Side-chain swaps in a minibinder against a bacterial 3-keto-disaccharide hydrolase domain-containing protein

Target, a bacterial 3-keto-disaccharide hydrolase domain-containing protein: MEYRFTKEAGNCGILVHASTPRALYAMFPKSMEVQMEHENAGDFWCIQMDITTDNMISRRGPKEEWGVVEGKARRIKNLTEGSEHALGEWNTMVIECFQDKIKVWVNGDFVNYGYNAGETSGQIAIQAEGAEVAFKTLNLTPIFRLSE

Starting binder: MRTFNFDSEIRMNGKGKKIIFLFFQPFNDDDGDRVFRIRLIIFNEDDDDPETEIEIEISDDEDFSELAEEIEEKLKLLLKLR

Here is the predicted structure of the unmutated complex.
């Protein structure tokens, strides 16, 4: 998938394993969001489903604050915090979902990996808010293993 | 499942306090053919009822370039309505 913000940066993301509607703010479905907000591309945001990553304290904060509902720490920071090109330029994001695992690349950089995902199937959605985002080259391909 | 390829540009802009969702749901129809259900849902941030909901079903052998143009035109029209 290729995307760019055409003017100012804003909130945008890909929801994977989307299921139960209205799970967060009465709008977002139960899902894992792969964030596309500029400077944060590849972050996980838990929406009534959780996931496990390495180094979760440093990337999510104190364990007592972890959760998947409003008011809890739902964000799990990506590994690079800077794999996007300059604002307004095209970025390439690849998301692989296989069994309980989700793996993410941005512009060829490995930026996130999680396992024990709370959902392992569901819909795929693109979410966009006030900032204009352009998409092209949206591909959905079956996989039988994760890429290295 | 067959590969779904969408090789056209779509611009999504929630203008003001709108949140846009574009869902892709693959399924088999009554004849066992693979199809996709595409749903466009728009919310206002201050209102938990959807402002607009459109559903389109497509086969995986249709021309998705025309679909991209249709989605973008519907977005432009819906975002201009008050």
């Amino acid at each position: 998938m290729e995307y760019r913000f055409t003017k100012e940066a804003g909130n945008c993301g890909i929801l994977v394993h989307a299921s139960t509607p209205r799970a967060l703010y009465a709008m977002f479905p139960k899902s894992m969001e792969v964030q596309m907000e500029h400077e944060n591309a590849g972050d996980f945001w838990c929406i009534q489903m959780d996931i496990t990553t390495d180094n979760m304290i440093s990337r999510r904060g104190p364990k007592e604050e972890w959760g998947v509902v409003e008011g809890k720490a739902r964000r799990i920071k990506n590994l690079t915090e800077g794999s996007e090109h300059a604002l307004g330029e095209w970025n390439t994001m690849v998301i692989e979902c296989f069994q309980d695992k989700i793996k993410v690349w941005v512009n060829g950089d490995f930026v996130n990996y999680g396992y024990n995902a709370g959902e392992t199937s569901g819909q795929i959605a693109i979410q966009a808010e006030g900032a204009e985002v352009a998409f092209k080259t949206l591909n959905l391909t079956p996989i039988f293993r994760l890429s290295e | 499942m067959r590969t779904f390829n969408f090789d056209s540009e779509i611009r999504m802009n929630g203008k003001g306090k709108k949140i846009i969702f574009l869902f892709f749901q693959p399924f088999n129809d009554d004849d066992g053919d693979r199809v996709f259900r595409i749903r466009l849902i728009i919310f206002n941030e201050d209102d938990d009822d959807p402002e607009t909901e459109i559903e389109i079903e497509i086969s995986d052998d249709e021309d998705f370039s025309e679909l991209a143009e249709e989605i973008e035109e519907k977005l432009k029209l819906l975002l201009k309505l008050r």

All structures and binding outcomes below were predicted by computation, and none was measured.

1. Swap: I19V | predicted binding: improved relative to the starting binder. On the binder's third strand, I19 had rested against target M27, F28 and E129, and valine kept those contacts with one carbon fewer. Binder K15 also gained a salt bridge to target E8 and contact with A131. The smaller branched side chain may have let this region settle better. The variant became the parent sequence, the best design so far and the base for further swaps.

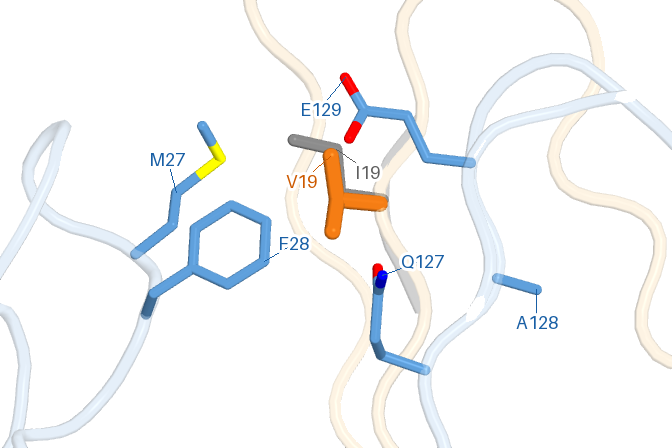
I19V beside target M27, F28 and E129, with the old side chain in gray, the new one in orange and target residues in blue. Throughout, dashed lines are the polar contacts of just the one model drawn; the text follows the consensus of the predictions, so the two can differ.

2. Between the parent sequence and the F4Y/L77K variant, the better predicted binder was the variant. On the binder's first strand, tyrosine kept the backbone hydrogen bond to target L140 and added packing against it. Binder position 77, in the helix, had no lasting target contact as leucine or lysine. The added packing was a plausible cause, although neither swap was tested alone. Both were carried forward.

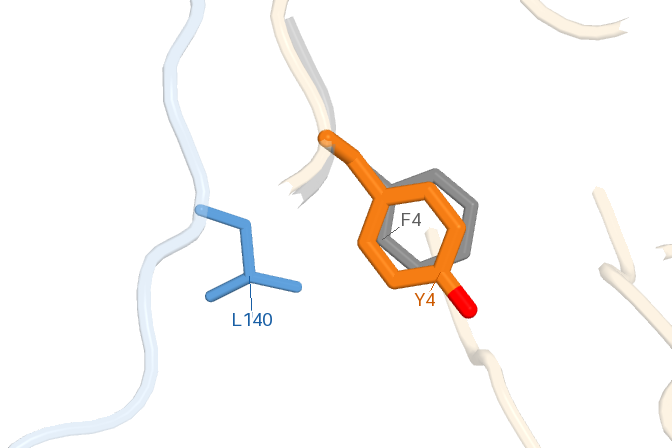
F4Y next to target L140.

3. With I20Y/D48L in place, the binder was predicted to fall far short of the parent sequence. Both positions kept their backbone hydrogen bonds, third-strand Y20 to target A128 and loop residue L48 to target R22. Elsewhere some packing was gained, but binder V19 lost target F28 and binder R39 lost its hydrogen bond to target Q123. A bulky ring in the strand, or the loss of a negative charge near R22, might have been responsible. The pair was dropped.

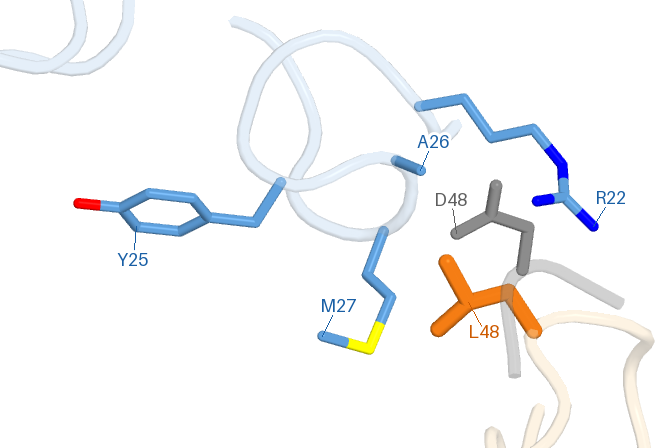
D48L among target R22, Y25, A26 and M27.

4. The swaps I10V/F24Q greatly loosened the binder's modelled grip and were discarded. In the parent sequence, I10 on the second strand and F24 on the third had paired with the backbones of target F135 and I124, respectively, and the F24 ring had lain against target I126 and L138. The variant could not be placed reliably on the target. Polar glutamine probably suited that hydrophobic patch poorly, though shortening I10 may also have mattered.

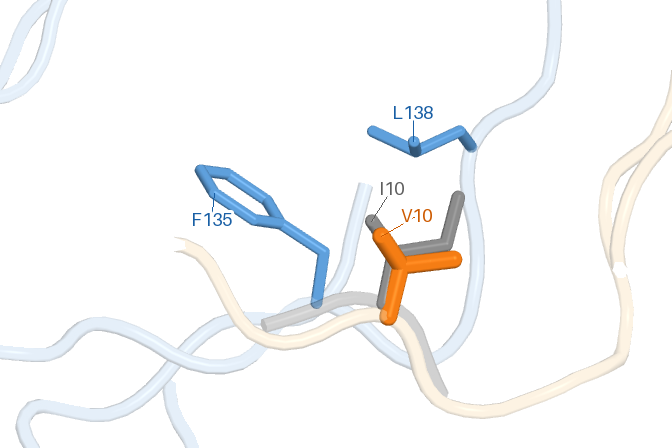
I10V near target F135 and L138.

5. Swaps: I20A/L22A | predicted binding: greatly weakened relative to the parent sequence. These third-strand binder residues had made backbone hydrogen bonds to target A128 and I126, and the variant gave no trustworthy bound structure. Alanine can make the same bonds, but it favors strands less and buries less surface, so the pair may have undermined the strand itself. Neither swap was kept.

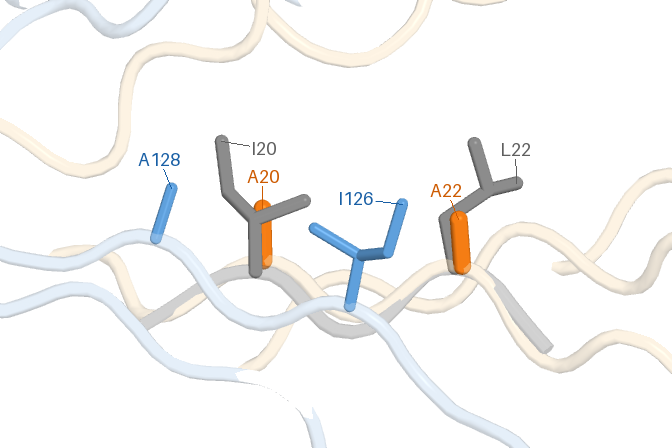
L22A and I20A alongside target I126 and A128.

6. Of the parent sequence and the N5P/F43D variant, the parent was predicted to bind far better, and it stayed. First-strand N5 had leaned on target N139, which proline only grazed. On the fourth strand, D43 still met target M27, but offered a charge where a ring had suited the nonpolar methionine. The binder shifted, losing backbone hydrogen bonds from its Y4 to target L140 and from its G14 to target G130 and A131. Proline, with its constrained backbone and missing amide hydrogen, may have distorted the first strand.

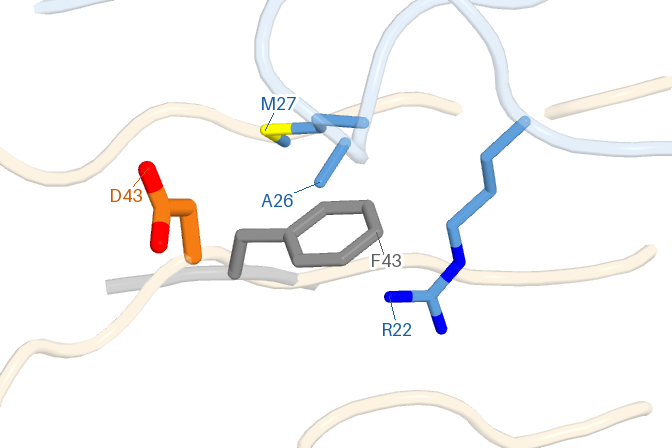
F43D with target R22, A26 and M27.

7. Carrying D7E, the binder was predicted to underperform the parent sequence. Its loop aspartate had hydrogen-bonded to target T137, whereas glutamate merely brushed K136 and T137. Since the charge was unchanged, this single swap suggested that side-chain length mattered here, with the extra methylene moving the carboxylate out of position. D7 was retained.

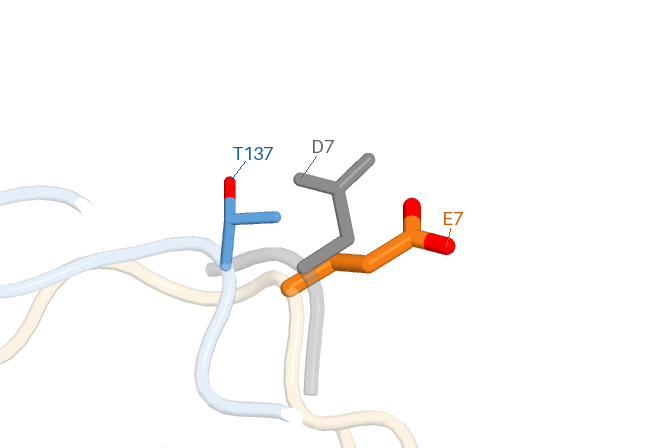
D7E beside target T137.

8. The binder was altered by Y4R/M12E, and its predicted hold on the target weakened sharply. Y4 had packed against target L140, while second-strand M12 had nestled among target I126, A128 and F135. No dependable arrangement of the complex emerged for the variant. Both swaps brought charge to nonpolar surfaces, where the cost of shedding water would probably go unrepaid. The parent sequence stood.

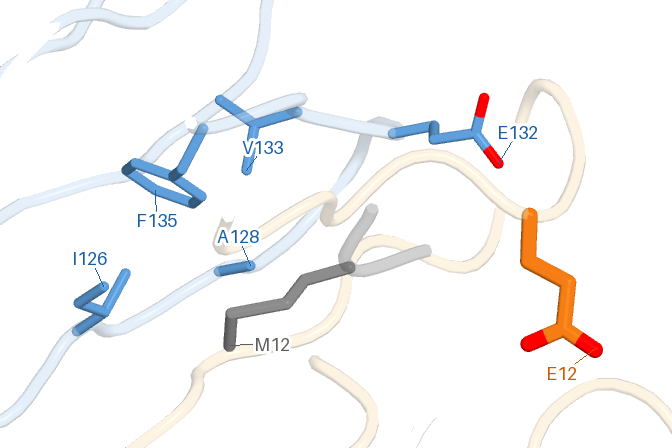
M12E, with the variant laid onto the parent's pose, near target I126, A128, V133 and F135.

9. Swaps: N5H/E9V/G14M/E45Y | predicted binding: much weaker than for the parent sequence. Binder N5 had touched target N139. In the binder's loops, E9 had rested on target W90 and A134, G14 had bonded to the backbone of target G130 and A131, and E45 had sat near the like-charged target E129. The variant's placement was too uncertain to read new contacts. Losing glycine's flexibility was one possible cause among these swaps, all of which were set aside.

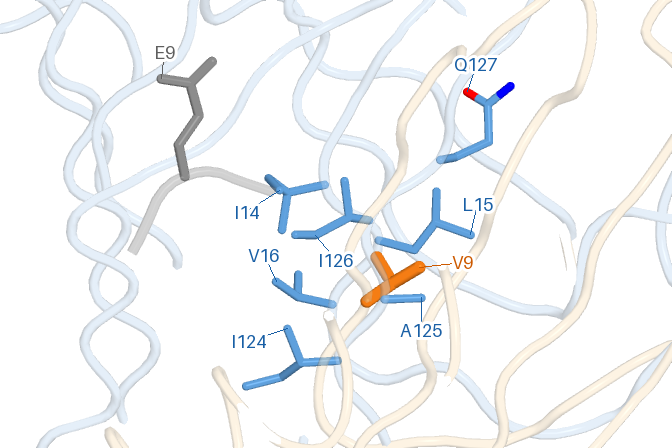
E9V, with the variant laid onto the parent's pose, shown with target I14 to V16 and I124 to Q127.

10. Between the F6S/V19A variant and the parent sequence, the prediction favored the parent by a wide margin. First-strand S6 preserved the backbone hydrogen bonds to target T137 and L138 but lacked the ring's packing on L138. Binder A19 only skimmed target M27 and A128, where valine had engaged M27, F28 and E129. Together the swaps probably removed too much hydrophobic bulk, and neither went forward.

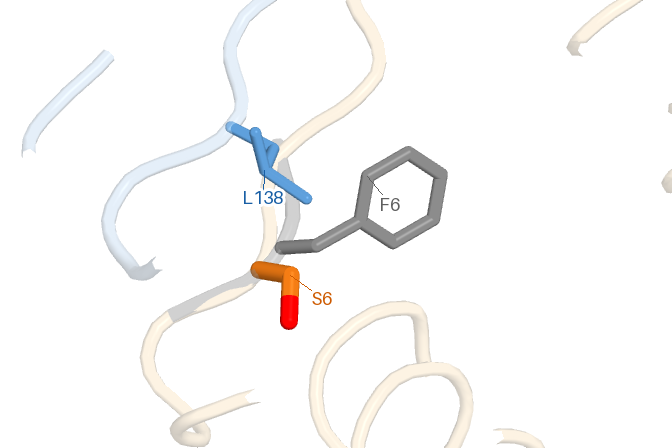
F6S next to target L138.

11. With M12L/F43V in place, the binder was expected to trail the parent sequence. L12 reproduced methionine's packing on target I126, A128 and F135 and its backbone bond to V133, and binder V43 still reached target M27. Binder D48 lost contact with target A26, while some packing appeared elsewhere. These contacts did not clearly explain the decline. The pair was not adopted.

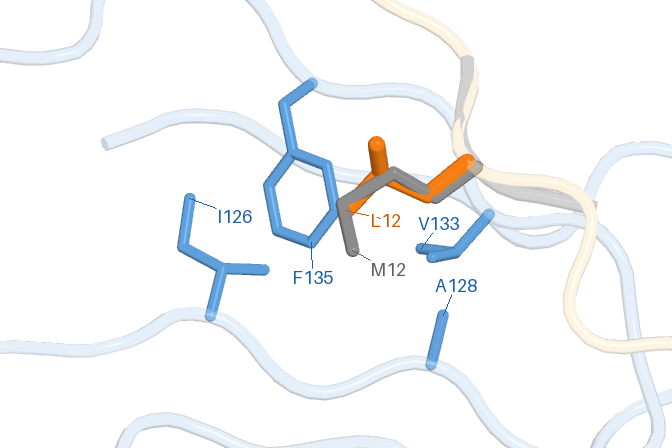
M12L among target I126, A128, V133 and F135.

12. The swaps D7K/F43V loosened the binder's computed grip. Lysine reversed the charge at loop position 7 and gave up the hydrogen bond to target T137 without finding another steady partner. Binder V43 again touched target M27. The lost bond echoed trial 7 and the lost ring echoed trial 11, so either could have contributed. The parent sequence was unchanged.

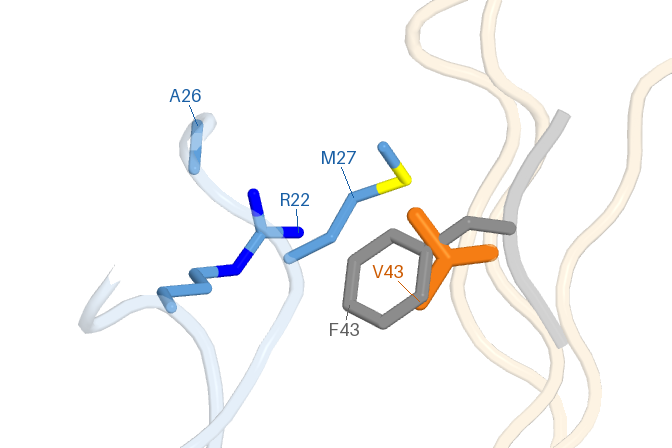
F43V with target R22, A26 and M27.

13. Swaps: F6L/M12L/I20V/F21Q | predicted binding: improved relative to the parent sequence. Third-strand F21 had packed against target L15, M27, F28, P29 and Q127. Glutamine kept the Q127 contact and formed hydrogen bonds to Q127 and the backbone of M27, so well-placed polar bonds may have repaid the lost ring. Binder L12 touched target I126, Q127 and F135, and binder L22 gained packing on I126. Binder L6 and V20 kept their backbone bonds, although L6 no longer packed on target L138, suggesting that this loss alone had not decided trial 10. No swap could be credited separately, and all four were carried forward.

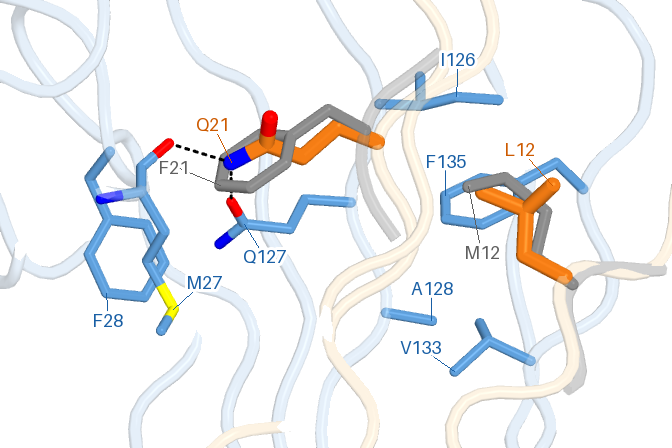
M12L and F21Q with target M27, F28, I126, Q127 and F135.

14. Of the parent sequence and the Y4R/R11Y variant, the stronger predicted binder was the parent. Arginine at binder position 4 held the backbone bond to target L140 but lost the packing. On the second strand, Y11 still lay against target T6 and A134, but the salt bridge to target E132 disappeared, along with the like-charge pairing with target R4. Relieving that repulsion apparently did not offset the losses, and both swaps were dropped.

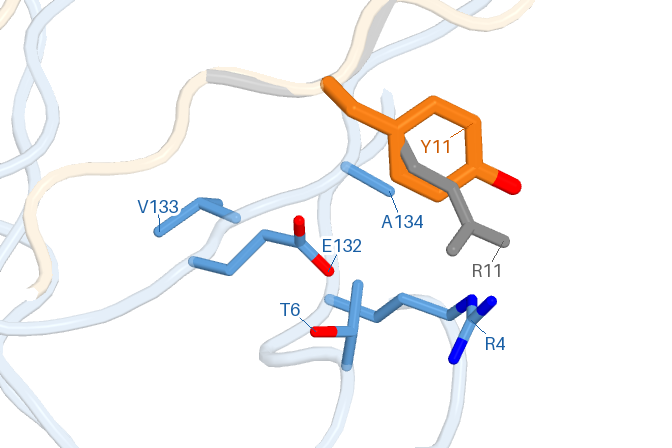
R11Y near target R4, T6, E132 and A134.

15. With Q25N/I41V in place, the binder was predicted to outbind the parent sequence. Third-strand N25 rested on target Q123 as glutamine had, and fourth-strand position 41 had no persistent target contact before or after. The only other change was that binder N5 eased away from target N139, so the contacts left the gain unexplained. Both swaps joined the parent sequence.

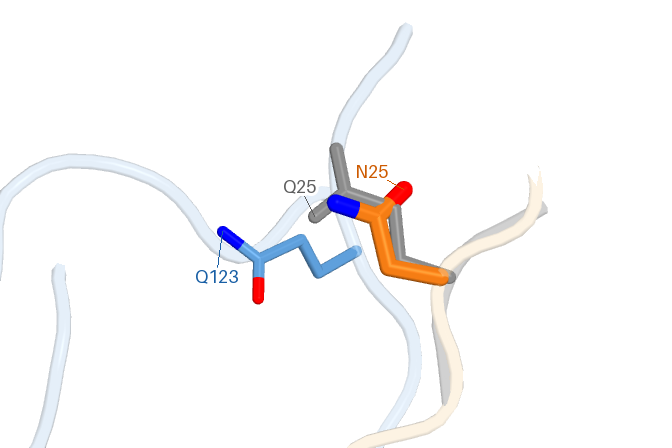
Q25N beside target Q123.

16. The binder was altered by N5T/N13D, and its modelled grip slackened. T5 gained packing and a hydrogen bond with target N139. On the second strand, however, D13 put a negative charge beside target E132, where neutral asparagine had packed. Binder K15 gained a salt bridge to E132, while binder K18 lost its backbone bond to target G130. Repulsion and the lost bond may have outweighed the gains. The pair was left behind.

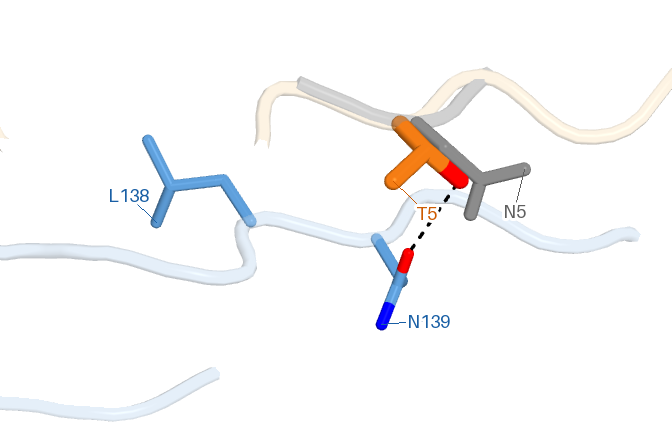
N5T with target L138 and N139.

17. Swaps: I10V/G14A | predicted binding: greatly weakened relative to the parent sequence. V10 kept its backbone bond to target F135, and A14 kept those to target G130 and A131 while newly pressing on A128 and E129. Yet binder L12, L22 and F24 lost packing on target Q127, I126 and L138, respectively. The added methyl may have wedged the surfaces apart, or the smaller V10 may have supported its neighbors less well. Neither swap was retained.

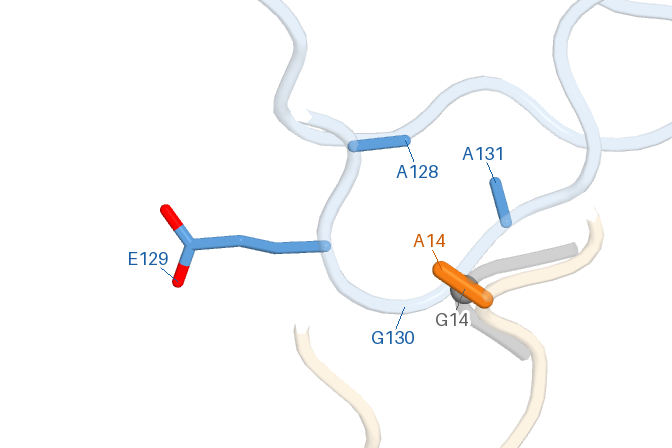
G14A near target A128, E129, G130 and A131.

18. Between the parent sequence and the F24W variant, the parent was the better predicted binder and was kept. Tryptophan preserved the backbone bond to target I124 and the packing on L138, but lost I126. Despite some new contacts elsewhere, binder L12 also parted from target Q127, and binder K18 from target G130. The larger ring probably fitted this patch less well than phenylalanine.

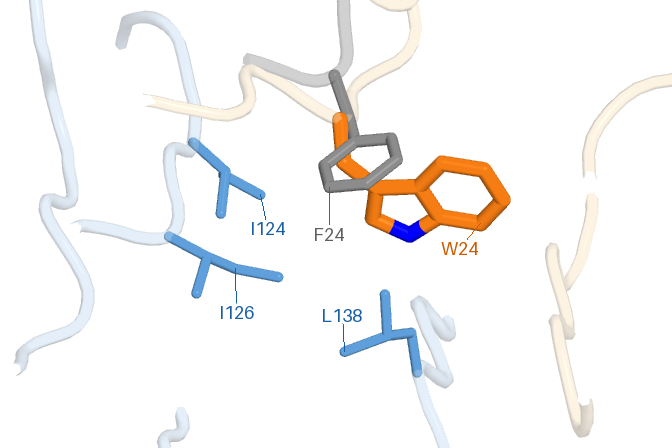
F24W among target I124, I126 and L138.

The best design overall came from trial 15. It carried F4Y/F6L/M12L/I19V/I20V/F21Q/Q25N/I41V/L77K, had a confidently modelled interface, and was predicted to bind far better than the starting binder.

Final binder: MRTYNLDSEIRLNGKGKKVVQLFFNPFNDDDGDRVFRIRLVIFNEDDDDPETEIEIEISDDEDFSELAEEIEEKLKKLLKLR

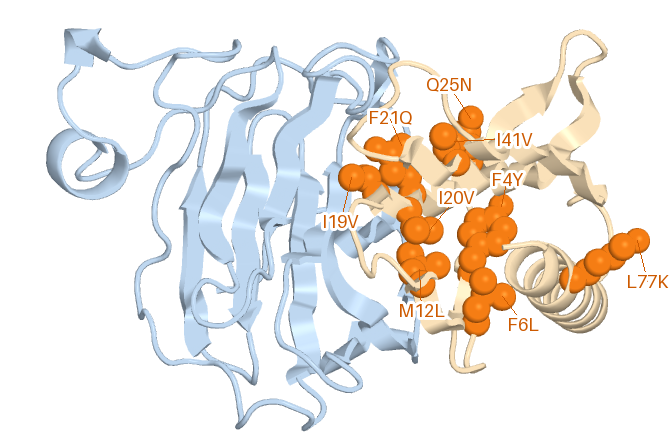
The whole final complex, with the target in pale blue, the binder in pale orange and side chains that differ from the start as orange spheres.

The predictions favored a binder that paired its backbone with the target's strands: binder positions 4 and 6 with target L140 and L138, 10 and 12 with F135 and V133, and 20, 22 and 24 with A128, I126 and I124. The preferred side chains along these binder strands were largely hydrophobic: tyrosine at 4, leucine at 6, 12 and 22, isoleucine at 10, valine at 19 and 20, and phenylalanine at 24. Phenylalanine also remained at binder position 43, against target M27, and glycine at 14, beside target G130 and A131.

Polar binder residues were favored where they had specific partners: D7 with target T137, R11 with target E132, and Q21 with target Q127 and the M27 backbone. The predictions argued against charge at binder positions 4, 12 and 43, an acid at 13, proline at 5, longer side chains at 7, replacing G14, alanines along the third strand, and larger rings at 20 or 24. Only the preferences at 7, 19 and 24 rested on single swaps; the others were inferred from combinations.